# A minibinder for a glyoxalase-like protein from Micromonospora inyonensis

A tryptophan offers the largest side chain in this site on the glyoxalase-like domain-containing protein of Micromonospora inyonensis. It sits on a helix, with loops and a second helical stretch nearby. The binder is a helical minibinder of 88 residues. All structures here are computed, and every effect on binding is judged from those models, with nothing measured.

Target sequence: MPPQLKLTAITLDCPDPWILAAFYQQATGLDIDAKSDDDFVGLLGEGELFIGLQRVDDYQAPSWPDQRVPQQLHLDFAVDDLDEAEALVLGLGATKPETQPGSDRWRVFLDPAGHPFCLARS

Starting binder: SEERERLIRILKKDAKTLERLKKAFEEAGEDKAAFEKIAENLTEIIQEMYEAFKDSDDPELQEAYKKLNLKYMRLLAKTEVEIKRLSQ

Modelled complex:
Amino acid sequence: MPPQLKLTAITLDCPDPWILAAFYQQATGLDIDAKSDDDFVGLLGEGELFIGLQRVDDYQAPSWPDQRVPQQLHLDFAVDDLDEAEALVLGLGATKPETQPGSDRWRVFLDPAGHPFCLARS
Amino acid sequence: SEERERLIRILKKDAKTLERLKKAFEEAGEDKAAFEKIAENLTEIIQEMYEAFKDSDDPELQEAYKKLNLKYMRLLAKTEVEIKRLSQ
Repeated sequence: MPPQLKLTAITLDCPDPWILAAFYQQATGLDIDAKSDDDFVGLLGEGELFIGLQRVDDYQAPSWPDQRVPQQLHLDFAVDDLDEAEALVLGLGATKPETQPGSDRWRVFLDPAGHPFCLARS
Repeated sequence: SEERERLIRILKKDAKTLERLKKAFEEAGEDKAAFEKIAENLTEIIQEMYEAFKDSDDPELQEAYKKLNLKYMRLLAKTEVEIKRLSQ
């Protein structure tokens, strides 16, 4: 029988994990792992999965939608109201690129480290 | 305008306050009550800045506000982790 892998974390690179953690904590309500430090901050998701925010030297933000610096991954969030959720994330420091492939179904934003993420109505 | 100058004064005041709170954070050691006071001050100022800037449509003021607010949220996140550690 082959071994079973269990996904326990996804990790994003960033120049300042506390900045990025503060953004996602305020946007999502997820708690910050008490073992966090200046090199790595963890956000505690549901179940055993958490989101790691890894400090890297010489960080280069994704250049989405072009591919000079491709996105690492991107997160998708379900929201009840796209306009309210957009106002929330913009107020917390996200930016909204002009390129929007989702039309009226989902919207793309960049977090404070430049990672694209999407908001979609549930 | 008079409103613009008021908002600029708030940004300058709160930038100075952030530096004092950063110093207080560095000096708090393992004093849970000190971190709790820092978190209360940060939370109050974050709310006050939100109320002051929520209706401004000046792009330069909005950019400055969002940058400063993110620095406040950064210190609040670190402070809350310290409170959590000292509560265990």

The binder meets the target with helix 3. Binder L70 rests on target I19 and P112, and binder M73 on target A22, Q26 and L92. Binder R74, K78 and V81 line the target's tryptophan, W18, with R74 and K78 also forming salt bridges to target D16 and D38, respectively. Binder K66, K84 and R85 hydrogen-bond to the target backbone.

Each step applies binder mutations to the best design so far, called the current lead.

## Helix 3 along target W18

Step 1 combines K78I, V81M and K84Y. Binding-wise, the variant is predicted to be severely impaired, and the starting design stays the lead. Isoleucine at 78 still touches target W18 but cannot pair with D38. Methionine at 81 keeps the valine's contacts with target W18, I32 and A34 and adds S36. Tyrosine at 84 trades a hydrogen bond to the backbone of target I32 for contact with D31 and L44. The lost polar interactions may outweigh the added packing, though no mutation is isolated.

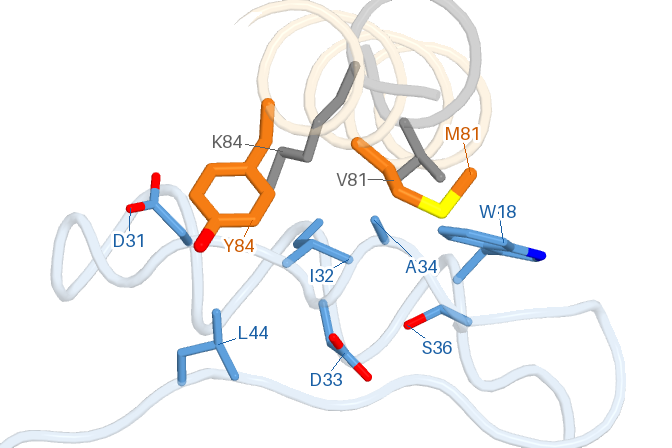
V81M and K84Y near target W18, D31, I32, A34 and L44, with old side chains in gray, new ones in orange and target residues in blue. Dashes in these pictures mark polar contacts in a single prediction; the text goes by what most predictions agree on, which may be fewer bonds.

Step 2 introduces R74F, K78L and R85H. This variant is expected to bind far less tightly than the current lead and is dropped. The model cannot place it reliably, so there are no new contacts to read. The original side chains supply the salt bridges to target D16 and D38 and hydrogen bonds to the backbone of A34 and S36. Removing so much positive charge beside an acidic surface is a plausible cause.

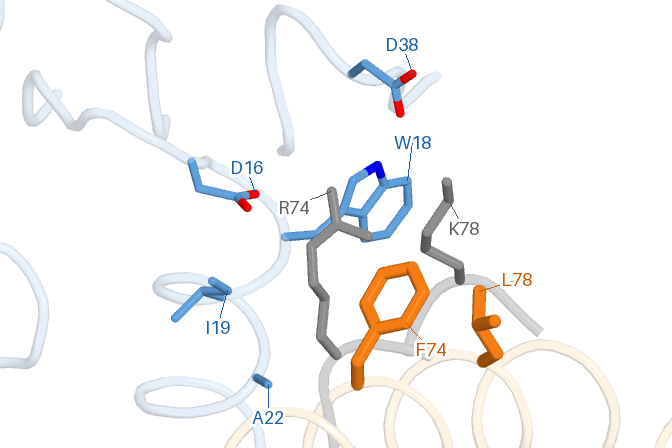
R74F and K78L with target D16, W18, I19 and D38.

Step 3 pairs Y65W with V81F. What they produce is tighter predicted binding, and both are carried forward. Phenylalanine at 81 lies against target W18, I32, A34 and S36, where a broad ring can cover more nonpolar surface than valine. Methionine reaches the same residues in step 1, so any advantage may lie in the ring's shape. Tryptophan at 65 only grazes target G91, while the tyrosine has no steady contact. The gain belongs to the pair, and it comes even though binder K84 and R85 lose their hydrogen bonds to the target backbone.

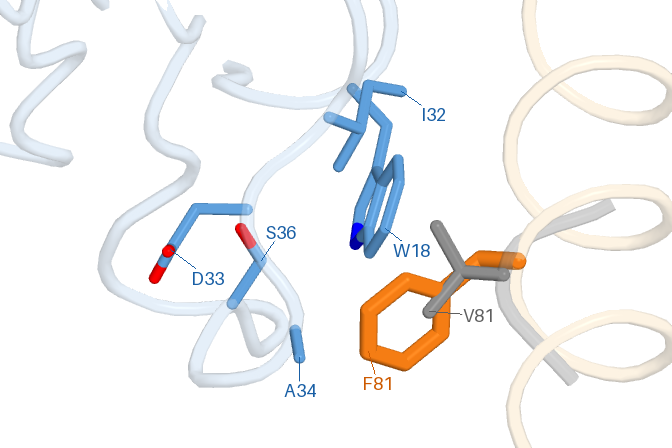
V81F with target W18, I32, A34 and S36.

Step 4 tries W65L and R74Y. Placed in the current lead, they shift predicted binding unfavorably and are not kept. Tyrosine at 74 stays against target W18 and I19 but gives up D16 and the salt bridge. Leucine at 65 makes no steady contact. Elsewhere, binder Y50 and F53 gain contacts around target L88 to G91, while binder L70 leaves P112. As in step 2, an uncharged ring at 74 accompanies a decline, which suggests that the charge matters.

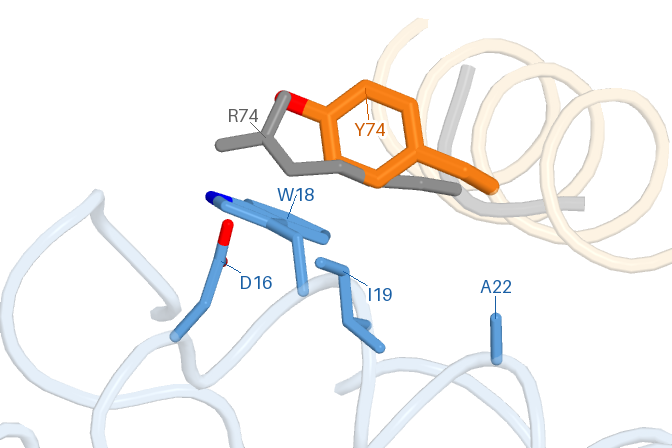
R74Y with target D16, W18 and I19.

Step 5 makes L70A and F81A. The predicted affinity trails that of the current lead, which stands. Alanine at 70 no longer reaches target I19 or P112, and alanine at 81 retains only W18. Binder A77, E80 and K84 pick up contacts with target I32, Q25 and A34, respectively, but these apparently cannot make up for two shortened hydrophobic side chains.

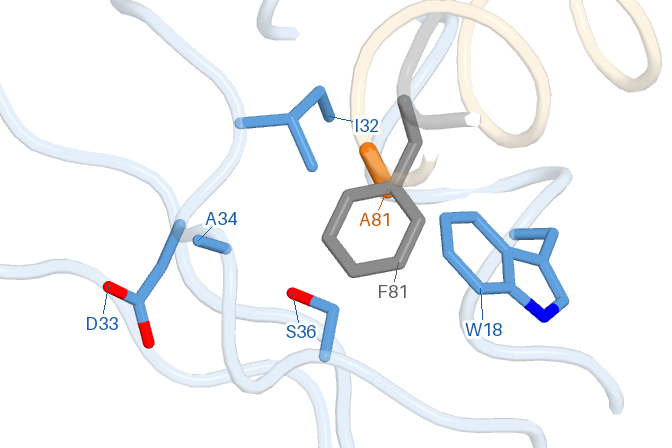
F81A with target W18, I32, A34 and S36.

## Helix 3 opposite target A22, Q25 and I32

Step 6 is the single mutation A77G. Binding-wise, the variant is predicted to be improved, and it becomes the current lead. The alanine rests on target A22, whereas the glycine only brushes W18, A22 and I32. The binder shifts its pose, bringing Y50 of helix 2 against target A87, L90 and G91. Binder L70 loses target P112, binder M73 loses Q26, and binder K78 loses its salt bridge to D38. Glycine usually costs helix stability, but here removing a methyl group may let the binder settle into a better fit.

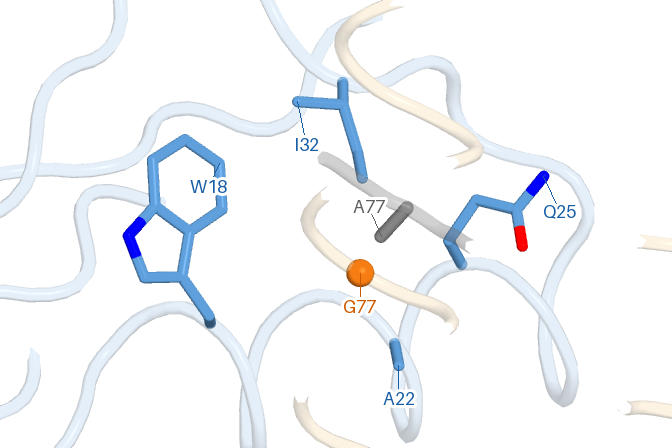
A77G with target W18, A22, Q25 and I32.

Step 7 combines D14N and F81N. This variant is expected to bind less tightly than the current lead and is set aside. Binder position 14, on helix 1, has no steady target contact with either side chain. Asparagine at 81 keeps target W18 and I32 but loses A34 and S36. That is the likelier cause, since a small polar amide is a poor cover for a largely nonpolar patch.

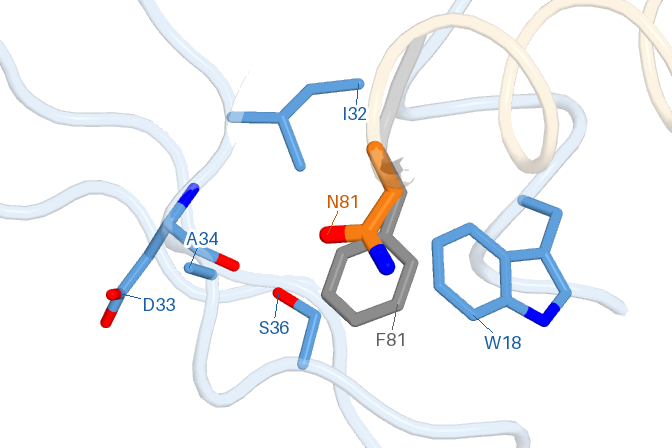
F81N with target W18, I32, A34 and S36.

Step 8 brings in E80N and F81Y. What they produce is essentially unaltered predicted binding, so the lead stays. Tyrosine preserves the phenylalanine's contacts and adds a hydrogen bond to the backbone of target A34, which binder K84 now also touches. Asparagine at 80 stays against target Q25 and hydrogen-bonds to it. The new bonds bring no evident gain, perhaps because they replace bonds to water.

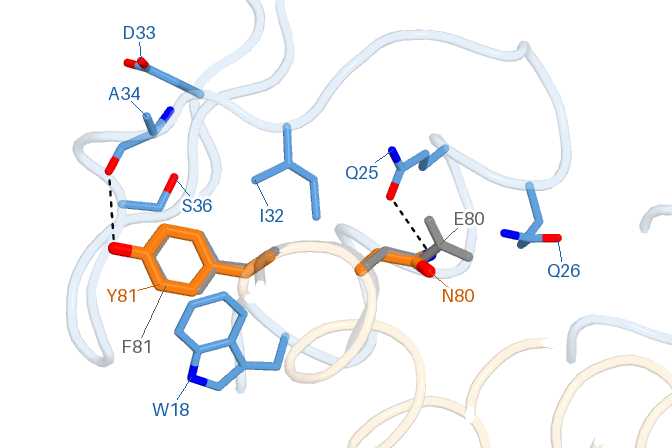
F81Y and E80N with target W18, Q25, I32 and A34.

## Helix 1 and the surface around target Q26

Step 9 tests K13R. Placed in the current lead, it leaves predicted binding about where it was and is not adopted. Both side chains are positively charged, and neither makes steady contact with the target from this position on helix 1.

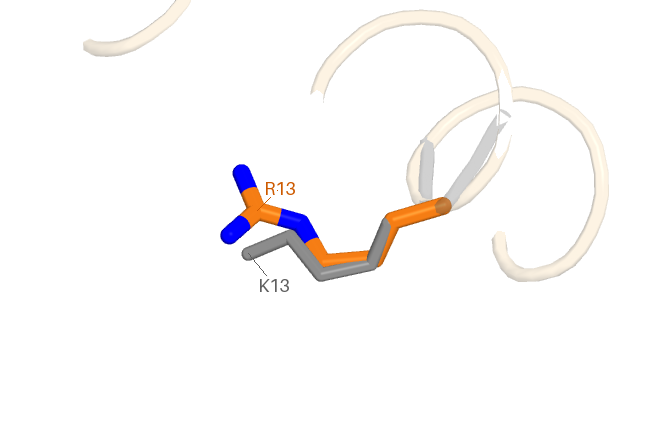
K13R, with no target residue close enough to be drawn.

Step 10 groups K12E, T43I and M73L. The predicted affinity roughly equals that of the current lead, and none is kept. Binder position 12 stays out of steady contact despite the charge reversal. Isoleucine at 43, on helix 2, sits against target Q26, which threonine only skims. Leucine at 73 touches target I19 and A22, where methionine touches A22, F23 and L92. Binder Y50 loses target A87, and binder N69 loses a hydrogen bond to the backbone of G91. The changes may be individually minor or may offset each other.

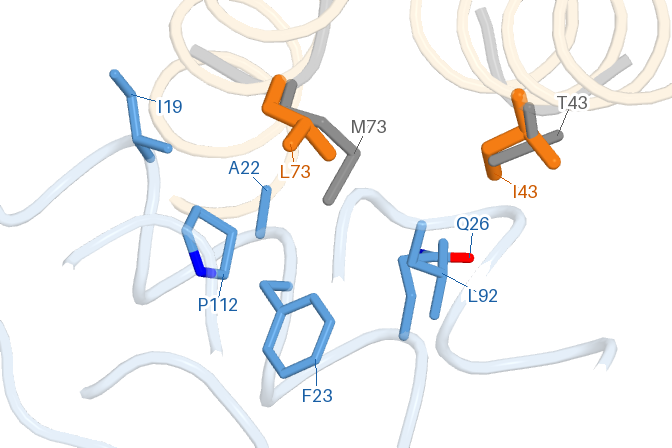
M73L and T43I with target I19, A22, F23, Q26 and L92.

Step 11 isolates T43I. Binding-wise, the variant is predicted to be about unchanged, and the lead keeps its threonine. The fuller contact with target Q26 returns, but a hydrocarbon against a polar glutamine seems to add little. This also argues against a hidden gain from T43I in step 10.

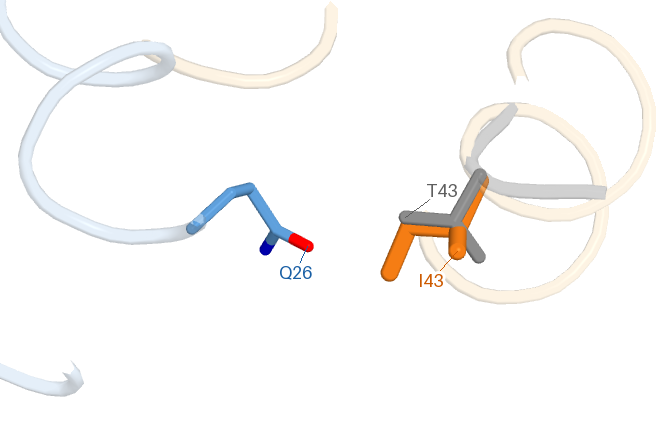
T43I with target Q26.

## Helix 3 between target P112 and D31

Step 12 combines K66Q, N69T and E80L. The variant is expected to bind more tightly than the current lead, and all three are carried forward. Glutamine at 66 grazes target T95, as the lysine does. Threonine at 69 trades the hydrogen bond to target G91 for light contact with G91, L92 and G93. Leucine at 80 keeps target Q25 and adds I32, plausibly extending the hydrophobic surface beside binder F81. Binder L70 regains target P112, and binder K84 gains A34. E80L offers the clearest explanation, but it is not tested alone.

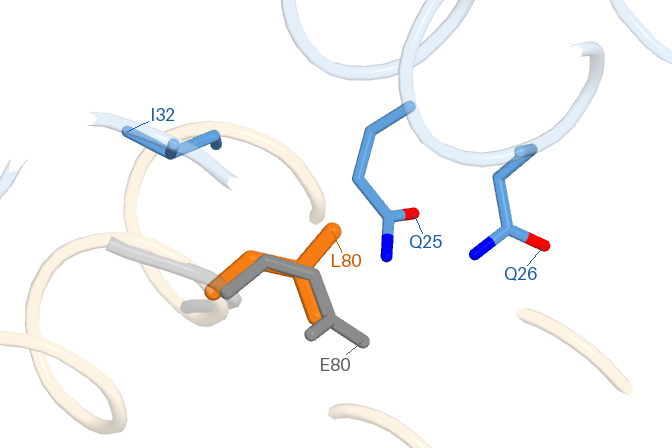
E80L with target Q25, Q26 and I32.

Step 13 pairs L70K with F81A. What they produce is weaker predicted binding, and the lead stays. Lysine at 70 preserves contact with target I19 and P112 and adds a hydrogen bond to the P112 backbone. Alanine at 81 again keeps only target W18. Binder M73 gains target I19, while binder Q88 loses A34. The missing ring is the common factor with step 5, so neither step shows what position 70 contributes by itself.

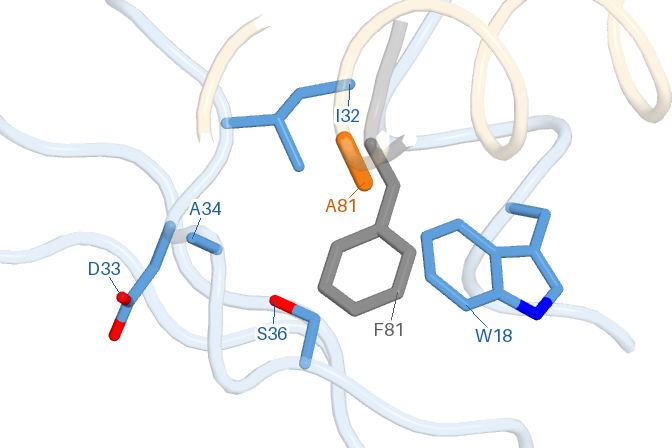
F81A with target W18, I32, A34 and S36.

Step 14 makes G77N, L80N and K84M. Placed in the current lead, they shift predicted binding sharply for the worse and are discarded. No dependable pose emerges. In the lead, G77 lies close to target W18, A22 and I32, where asparagine may not fit. L80N removes the leucine that meets target Q25 and I32, and K84M removes the charge that pairs with target D31. Asparagine at 80 is tolerated in step 8, so crowding at 77 or the lost salt bridge may matter more.

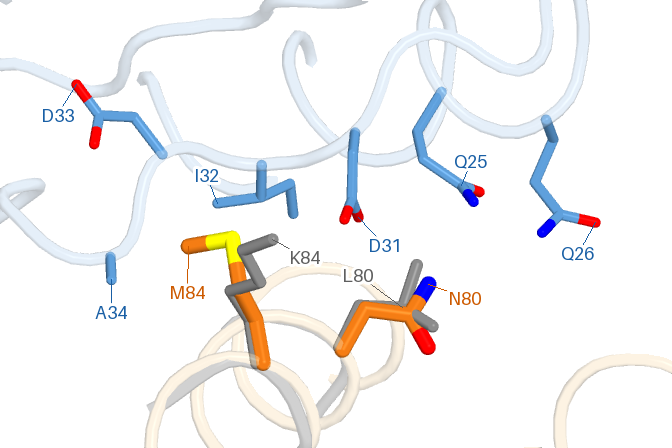
K84M and L80N near target Q25, D31, I32 and A34, with the variant laid onto the earlier design's pose.

Step 15 tries R74K and L76V. The predicted affinity about equals that of the current lead, which is retained. Lysine at 74 loses target W18 but keeps I19 and the salt bridge to D16. Valine at 76 touches target A22 and Q26, as leucine does. Set beside step 4, this suggests that the charge at 74 matters more than its contact with W18.

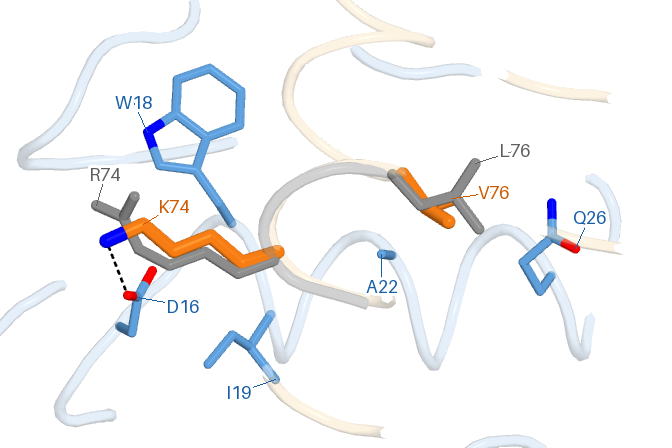
R74K and L76V with target D16, W18, I19, A22 and Q26.

Step 16 combines K78N and L80V. This variant is expected to bind far less tightly than the current lead and is dropped. Its placement on the target is too uncertain to give contacts. In the lead, the long side chain of K78 lies along target W18, and L80 reaches Q25 and I32. Both replacements are shorter and less favorable in a helix, which could weaken the packing and the helix together. The lead already lacks the salt bridge to target D38, so its loss cannot be the reason.

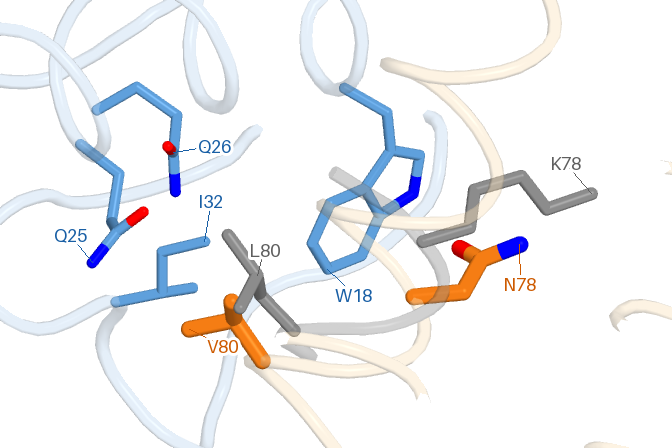
L80V and K78N with target W18, Q25 and I32.

## The whole complex

The best design overall comes from step 12 and carries Y65W, K66Q, N69T, A77G, E80L and V81F. Its interface is modelled with confidence, and its predicted binding is far better than that of the starting design.

Final binder: SEERERLIRILKKDAKTLERLKKAFEEAGEDKAAFEKIAENLTEIIQEMYEAFKDSDDPELQEAWQKLTLKYMRLLGKTLFEIKRLSQ

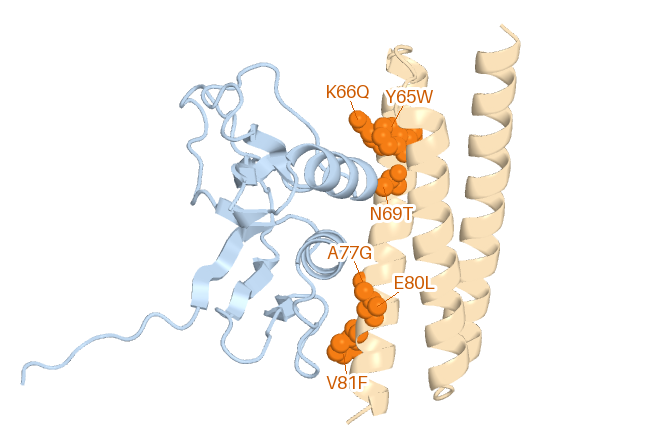
The whole final complex, with the target in pale blue, the binder in pale orange and the side chains that differ from the start as orange spheres.

## What the target wants from a binder

The predictions favor a helix laid closely along target W18, A22 and I32. Binder position 81 does best with an aromatic ring, phenylalanine or tyrosine, spanning target W18, I32, A34 and S36. Glycine is favored at 77, the only gain traced to a single mutation. Leucine at 80, against target Q25 and I32, belongs to a favorable combination.

Binder L70, M73 and L76 continue the hydrophobic face over target I19, A22, F23, L92 and P112, and binder Y50 covers target A87, L90 and G91. Leucine at 73 and valine at 76 appear tolerated.

Around this face, the models favor long, positively charged side chains: arginine or lysine at binder 74 for target D16, lysine at 78 along W18, and lysine at 84 for D31. Every variant that replaces K78 or K84 fares far worse in prediction, though always alongside other mutations.

The predictions argue against alanine or asparagine at 81, uncharged rings at 74 and, less certainly, a larger side chain at 77. Changes at binder 12, 13 and 43 appear to offer little, and an extra hydrogen bond does not by itself signal tighter predicted binding.